# Edits to a minibinder against sporulation protein YlmC

The target is sporulation protein YlmC from Halopenitus, a member of the PRC-barrel domain family. The sequence may cover just one domain.

Target sequence: MGEILGSSIAGYSVMTVDGEEIGTLVNVTMDSTTGDLRQFVIDPADRTPDFERNNEGHVEIPARTFRSRGDYVLVDPTPTDDPIARGRD

Starting design, a 74-residue minibinder: QTVELSFDPEEALKSGNPVDLSFGLVIAIKSGDEEIAKELAKELKKMPDGAKLLKGIAKTFEDDPEVQEFIKKV

Folding the sequences together gives this model.
């Protein structure tokens, strides 16, 4: 039980509000018990040294960081000092 | 196996997957596409756990006034 995955898709880019490309959206996960959207699962771009990869080689970004969708999915994972992106480099 | 963006609002309506519907709704709300956001909310409510899914969106985006205002209306 635990998590539900969205349908698999390819091709939609995920960007930070600072204009840094994280990679390509692979999926979005949901907590099956609460219905909370949990994480974006991202296939990282060639140069994503600011984002740690999980055991599957994907970057995971909390869904609550979502800001908008235009030409890209826009996220703000580090609005100040959040450790996901900038605080670790 | 690759399809169009399944959680893009119009594609999410066709999906039947609760994650696609939930994220598609958030996208529609944040894009100001009120009519398709209403359709997505209706589809979510048809899901067996529809009320839970809407609450999950509200919790995930608890600091987002656009999402909060929309969820109160539906």
């Amino acid at each position: 039980m635990g998590e539900i995955l969205g349908s698999s898709i390819a091709g939609y880019s995920v960007m930070t509000v600072d204009g840094e490309e994280i990679g390509t959206l692979v999926n979005v996960t949901m907590d099956s018990t609460t219905g909370d959207l949990r994480q974006f699962v991202i296939d990282p771009a060639d140069r994503t040294p600011d984002f740690e990869r999980n055991n599957e080689g994907h970057v995971e970004i909390p869904a609550r960081t979502f800001r908008s969708r235009g030409d890209y999915v826009l996220v703000d994972p580090t609005p100040t000092d959040d450790p996901i992106a900038r605080g670790r480099d | 196996q690759t399809v169009e963006l399944s959680f893009d609002p119009e594609e999410a309506l066709k999906s039947g997957n609760p994650v696609d519907l939930s994220f598609g709704l958030v996208i529609a709300i944040k894009s100001g596409d009120e009519e398709i956001a209403k359709e997505l909310a209706k589809e979510l409510k048809k899901m067996p756990d529809g009320a839970k899914l809407l609450k999950g969106i509200a919790k995930t985006f608890e600091d987002d006034p656009e999402v909060q205002e929309f969820i109160k209306k539906v």

All structures and binding outcomes here were computed, and none was measured.

The starting binder laid its second helix across the target's strands, with V19 against target I4, L5, G6, V28 and M30, and F23 against target V28, F40 and F66. Binder N17 and D20 hydrogen-bonded near the target's N terminus, and binder D8 formed a salt bridge with target R69. The fourth helix and following loop ran from target S32 to the short helix holding A63 and R64. Each variant edited the running best, initially this design.

## 1. Positions 4, 20 and 62

With E to K at position 4, D to Y at position 20 and E to A at position 62, predicted interaction was strongly disfavoured. No reliable pose emerged. Binder E4 and E62 had made little or no contact, whereas D20 had hydrogen-bonded to target S7. Replacing that small polar group with a ring was a plausible cause, though not an isolated one.

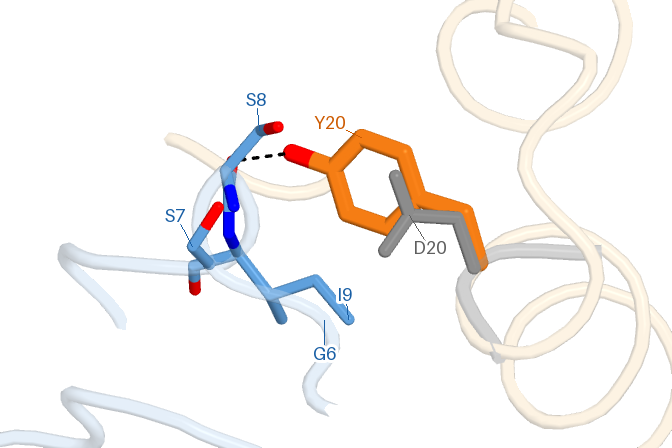
D to Y at position 20 near target G6, S7, S8 and I9, with the old side chain gray, the new one orange and target residues blue. Here and below, any dashes link polar atoms that lie close in one sampled model; a bond that most other predictions lack is treated as absent in the text.

## 2. Position 61

The edit F to M at position 61 sent predicted binding downward. The phenylalanine had rested against target A63, R64 and F66, which methionine only grazed. A flat, rigid ring probably covered this patch better than a flexible chain.

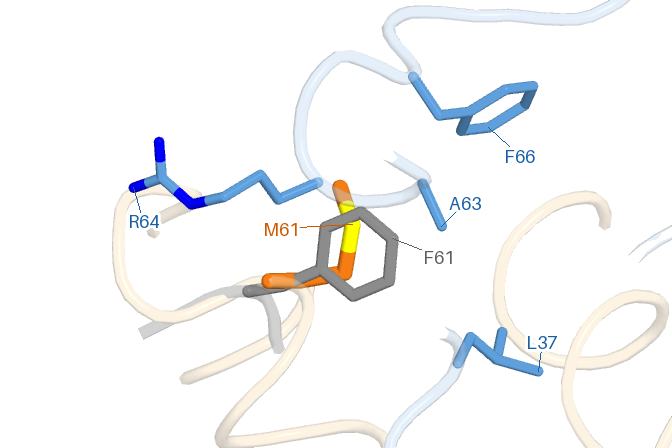
F to M at position 61, with target L37, A63, R64 and F66.

## 3. Position 17

Following N to G at position 17, the complex showed impaired predicted binding. Asparagine had hydrogen-bonded to the backbone of target L5 and touched G6. Glycine held no lasting contact and may also have loosened the binder's loop.

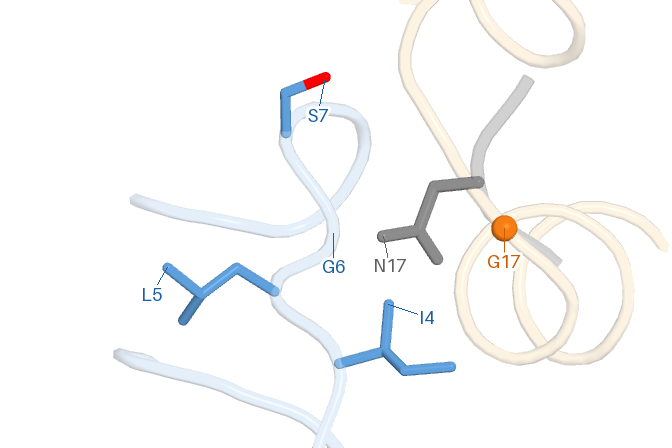
N to G at position 17, with target I4, L5, G6 and S7.

## 4. Positions 22, 23 and 53

Under S to H at position 22, F to Y at position 23 and L to E at position 53, modelled interaction was heavily disfavoured. The binder could not be placed with confidence. The original residues had all met hydrophobic side chains, including target L37, F40 and M30, so burying new polar or charged groups there may have been costly.

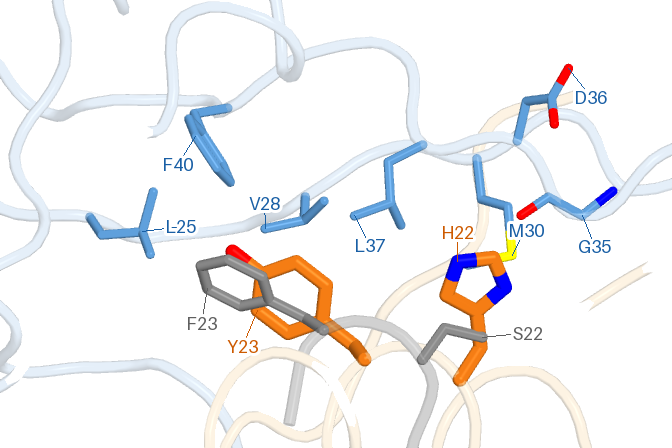
F to Y at position 23 and S to H at position 22, with target V28, M30, L37 and F40.

## 5. Positions 19 and 22

For V to S at position 19 with S to A at position 22, the predicted direction was steeply downward. Valine had filled the surface between target I4, V28 and M30, while serine merely brushed M30 and S32. Alanine lost the contact with target L37, and binder N17 and D20 lost backbone hydrogen bonds. Reduced hydrophobic cover at position 19 was a likely contributor.

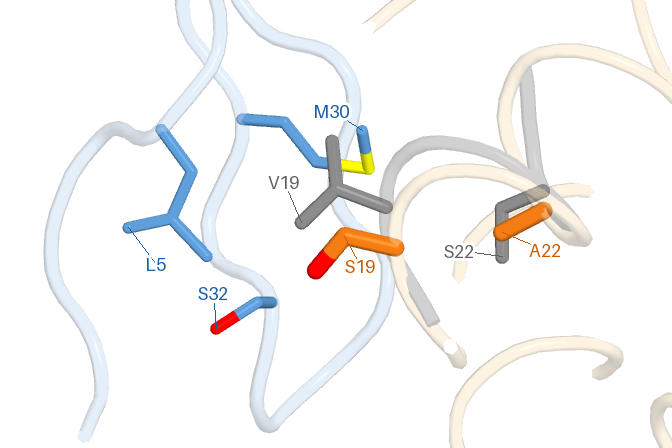
V to S at position 19 and S to A at position 22, with the old binder laid onto the new pose beside target L5, M30 and S32.

## 6. Positions 17, 30 and 61

After N to L at position 17, K to R at position 30 and F to I at position 61, computed binding was severely impaired. No dependable pose was found. The variant removed both the amide and the ring whose separate replacements had already hurt, so the arginine's role could not be judged.

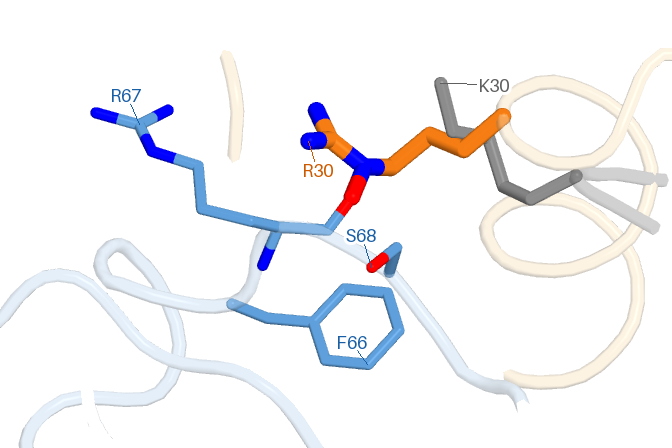
K to R at position 30, with target F66, R67 and S68.

## 7. Positions 19, 52 and 59

With V to W at position 19, K to M at position 52 and K to H at position 59, predicted interaction was favoured. This became the running best.

Tryptophan kept target I4 and M30 and reached S32 and G35. Methionine traded lysine's backbone hydrogen bond for packing along the target loop from S32 to G35, and histidine added a hydrogen bond to target D36. Binder N17 and D20 lost backbone hydrogen bonds, so those were evidently dispensable in this setting.

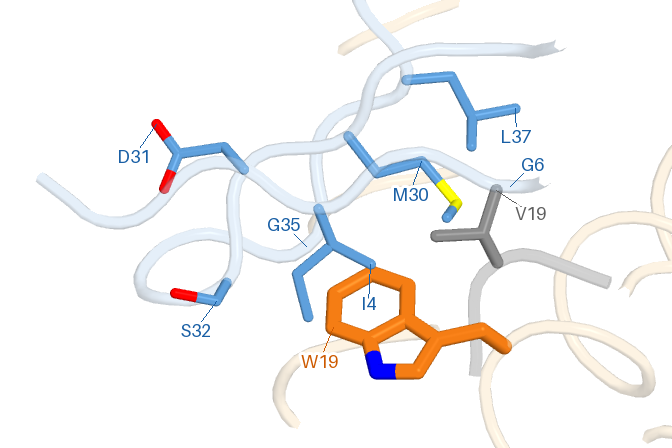
V to W at position 19, with target I4, M30, S32 and G35.

## 8. Position 59

The edit H to R at position 59 left predicted binding about level. Arginine formed a salt bridge with target D36 and hydrogen-bonded to the backbone of T34. These apparently offered no advantage over histidine's bond to D36, and histidine stayed.

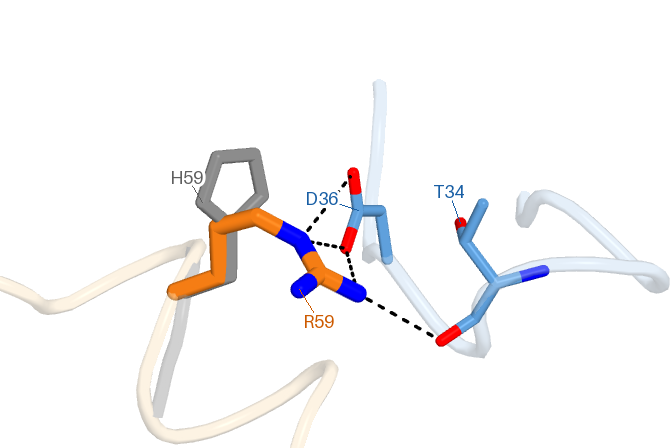
H to R at position 59, with target T34 and D36.

## 9. Positions 11, 53 and 59

Following E to K at position 11, L to Y at position 53 and H to R at position 59, modelled binding was greatly impaired. Position 11 stayed off the target, and arginine again paired with target D36. Tyrosine pressed on target M30 and G35, where leucine had only skimmed G35. The pose moved and binder L5 lost target M30, suggesting crowding there.

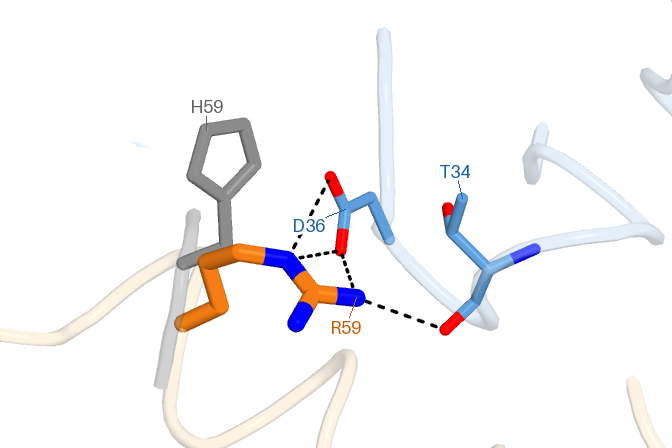
H to R at position 59 in this variant, with target T34 and D36.

## 10. Position 19

Under W to V at position 19, predicted interaction was essentially unaffected. The pose shifted, valine regained its original partners, and the backbone hydrogen bonds of binder N17 and D20 returned. Either hydrophobic residue seemed to serve, which pointed to M52, H59 or both as the source of variant 7's gain. Tryptophan was retained.

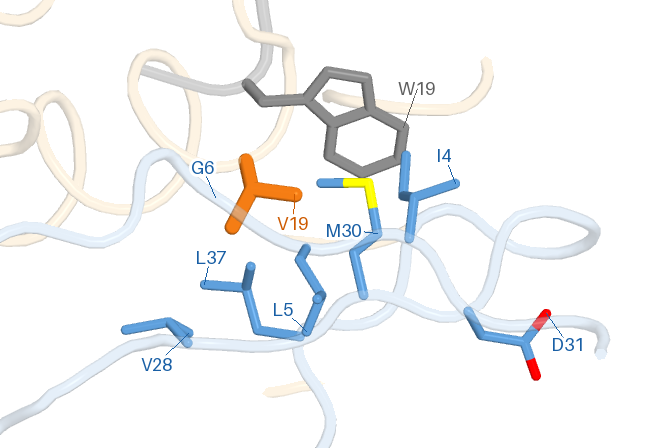
W to V at position 19, with target I4, L5, G6, V28 and M30.

## 11. Positions 5, 53 and 60

For L to I at position 5, L to F at position 53 and T to F at position 60, predicted binding went sharply downward. No credible pose remained. Binder L5 had been pairing with the backbone of target S7, while T60 had bonded to the backbone of target L37 and nestled against A63 and R64. A ring may not have fitted there, but the other edits could also have contributed.

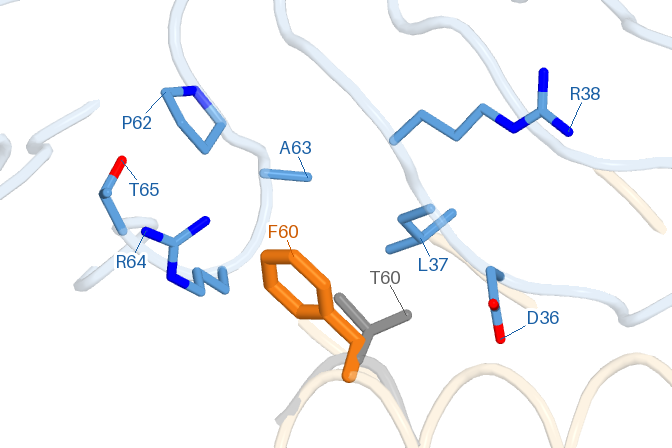
T to F at position 60, with the variant laid onto the earlier design's pose beside target L37, A63 and R64.

## 12. Positions 19 and 53

After W to S at position 19 and L to F at position 53, the complex showed weaker computed binding. Serine hydrogen-bonded to the backbone of target V28 but gave up S32 and G35. Phenylalanine reached target M30, and the pose changed. As in variant 5, serine seemed a poor substitute for a hydrophobic residue, though it again had an accompanying edit.

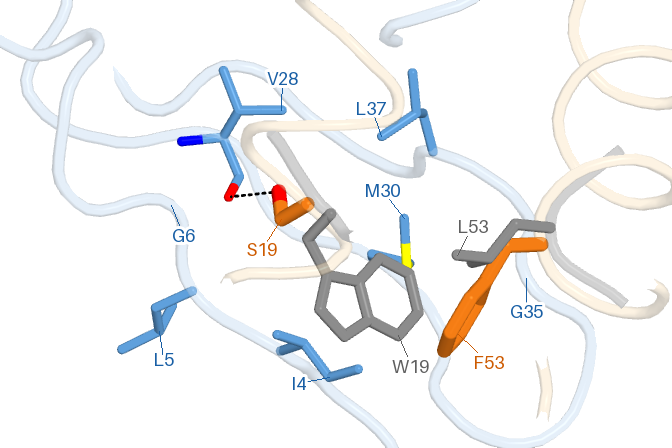
W to S at position 19 and L to F at position 53, with target I4, V28, M30 and G35.

## 13. Positions 2 and 61

With T to V at position 2 and F to Y at position 61, predicted interaction was about unchanged. Valine lay against target L5 as threonine had. Tyrosine preserved the ring's packing and added a hydrogen bond to the backbone of target A63, consistent with the ring being what mattered. Neither edit was kept.

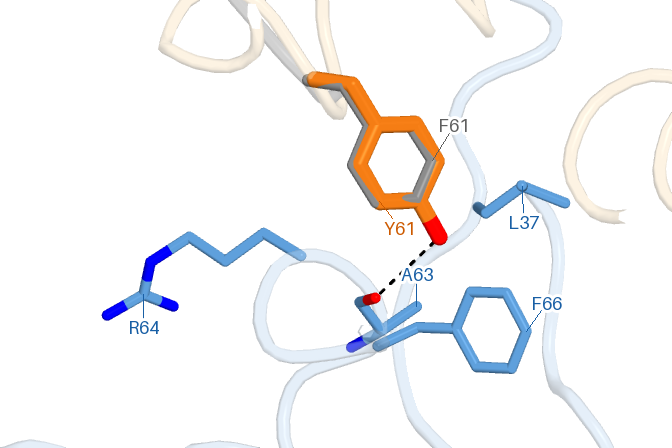
F to Y at position 61, with target L37, A63, R64 and F66.

## 14. Position 23

The edit F to W at position 23 moved predicted binding upward, giving a new running best. Phenylalanine had been touching target L37, F40 and F66. Tryptophan kept L37 and F40 and exchanged F66 for V28 and A63, while binder F7 gained target F40 and R69. The larger ring probably filled this hydrophobic hollow more completely.

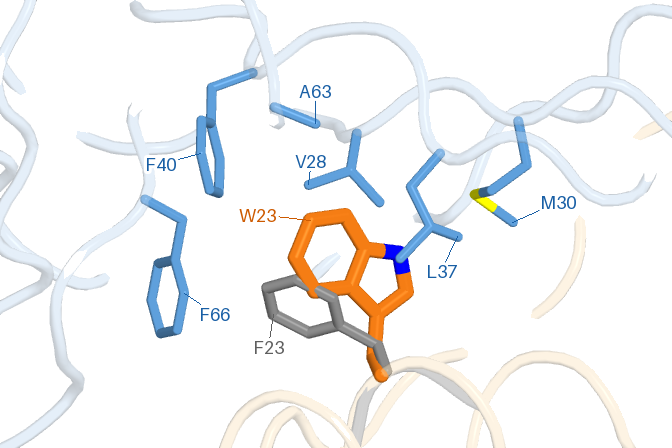
F to W at position 23, with target V28, L37, F40, A63 and F66.

## 15. Position 11

Following E to K at position 11, modelled binding was much the same, and the edit was dropped. Neither residue held a contact with the target, which likely explained why reversing the charge mattered so little.

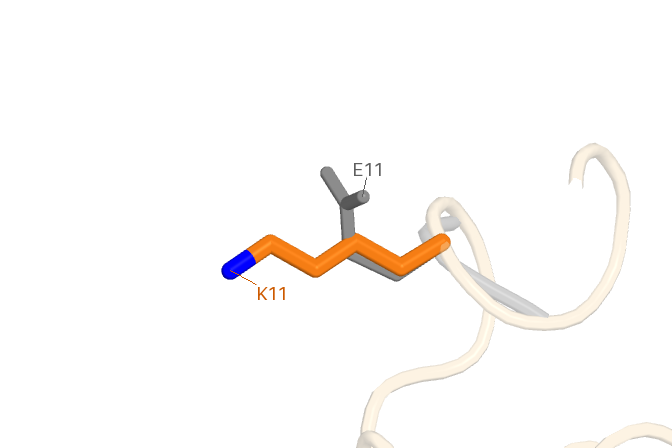
E to K at position 11, with no target residue close enough to draw.

## 16. Positions 2, 5 and 52

Under T to N at position 2, L to P at position 5 and M to K at position 52, predicted interaction was strongly disfavoured. Asparagine lost target L5, and lysine hydrogen-bonded to the target's S32 and T33 backbone but packed less broadly. Backbone pairing from binder Q1, V3 and position 5 was lost. Proline has no backbone NH and suits strands poorly, making it the leading suspect.

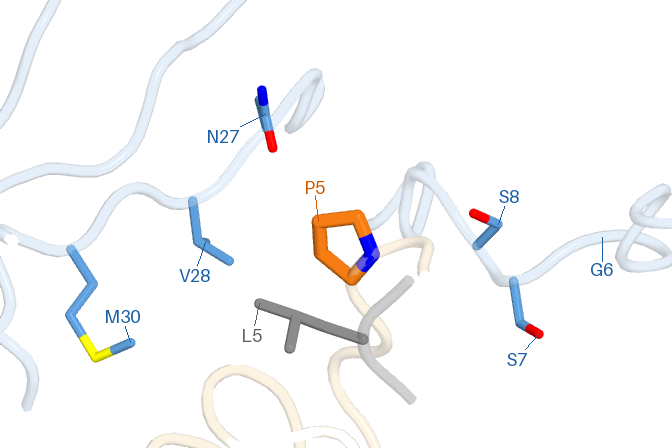
L to P at position 5, with target G6, S7, S8, V28 and M30.

## 17. Positions 8, 30 and 57

For D to N at position 8, K to R at position 30 and I to V at position 57, the predicted direction was downward. Neutral asparagine lost the salt bridge to target R69, a plausible cause. Arginine, like lysine, sat near the positive charge of target R67, but no longer packed against it. Position 57 remained marginal to the interface.

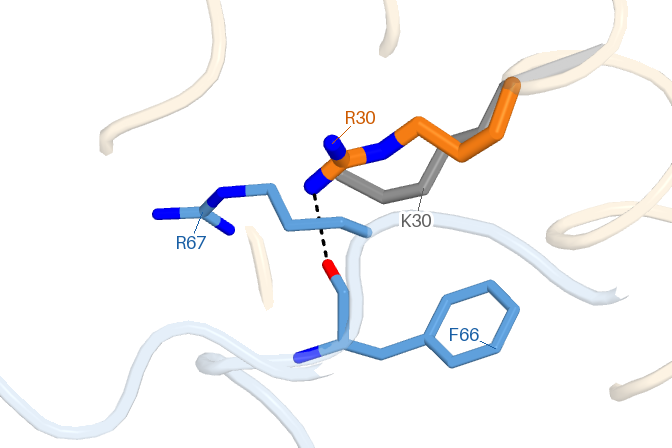
K to R at position 30, with target F66 and R67.

## 18. Position 60

After T to W at position 60, computed binding was severely impaired. Tryptophan still bonded to the backbone of target L37 and reached D36 and R38, but left A63. Binder H59 lost its packing on target D36, and K30 its bond to target F66. The bulk probably disturbed neighbouring contacts, in line with variant 11.

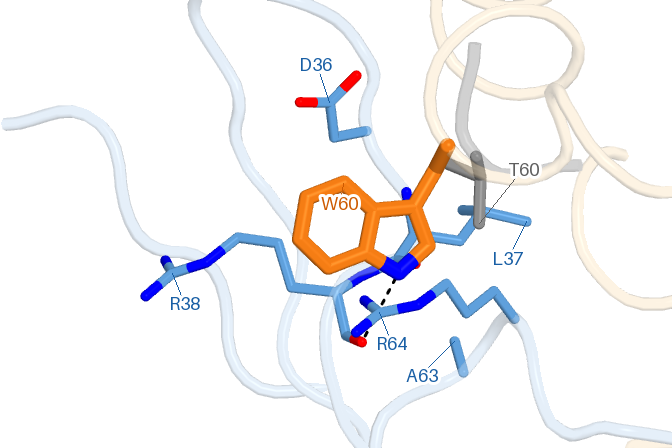
T to W at position 60, with target D36, L37, R38, A63 and R64.

## 19. Positions 8 and 53

With D to E at position 8 and L to Y at position 53, predicted interaction was favoured, and both edits were kept. The longer glutamate maintained the salt bridge with target R69 and added a hydrogen bond to Y12. Tyrosine only skimmed target G35, without pressing on M30 as in variant 9, and binder W23 picked up target F66. The contacts pointed toward glutamate, but neither edit was tested alone.

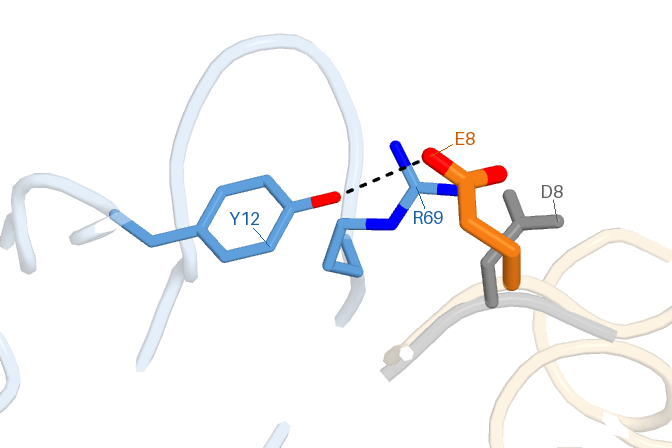
D to E at position 8, with target Y12 and R69.

## What this target wants from a binder

Variant 19 was the best overall, with a confidently modelled interface and far better predicted binding than the start. It carried E8, W19, W23, M52, Y53 and H59.

Final design: QTVELSFEPEEALKSGNPWDLSWGLVIAIKSGDEEIAKELAKELKKMPDGAMYLKGIAHTFEDDPEVQEFIKKV

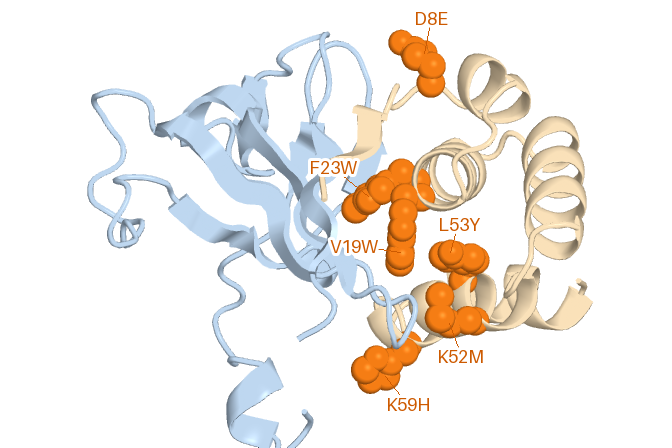
The final complex, with the target pale blue, the binder pale orange and side chains that differ from the start as orange spheres.

The predictions favoured a hydrophobic centre: tryptophan at binder position 23 against target V28, L37 and F40, with F7 alongside, and valine or tryptophan at position 19 over target I4 and M30. Position 61 suited an aromatic ring against target A63, R64 and F66, while position 60 suited the small threonine.

Around that centre, they favoured an N-terminal binder strand paired with the backbone of target L5 and S7, and an acidic residue at position 8 facing target R69. Methionine at position 52 lay along the target's S32 to G35 loop, and histidine or arginine at position 59 supplied a hydrogen-bond donor for target D36.

They argued against large rings at position 60, methionine at 61 and, in the starting pose, glycine at 17. Evidence from combined edits also discouraged proline at position 5, serine at 19, loss of charge at 8 and rings at 53 that crowd target M30. Extra hydrogen bonds alone did not reliably improve predicted binding.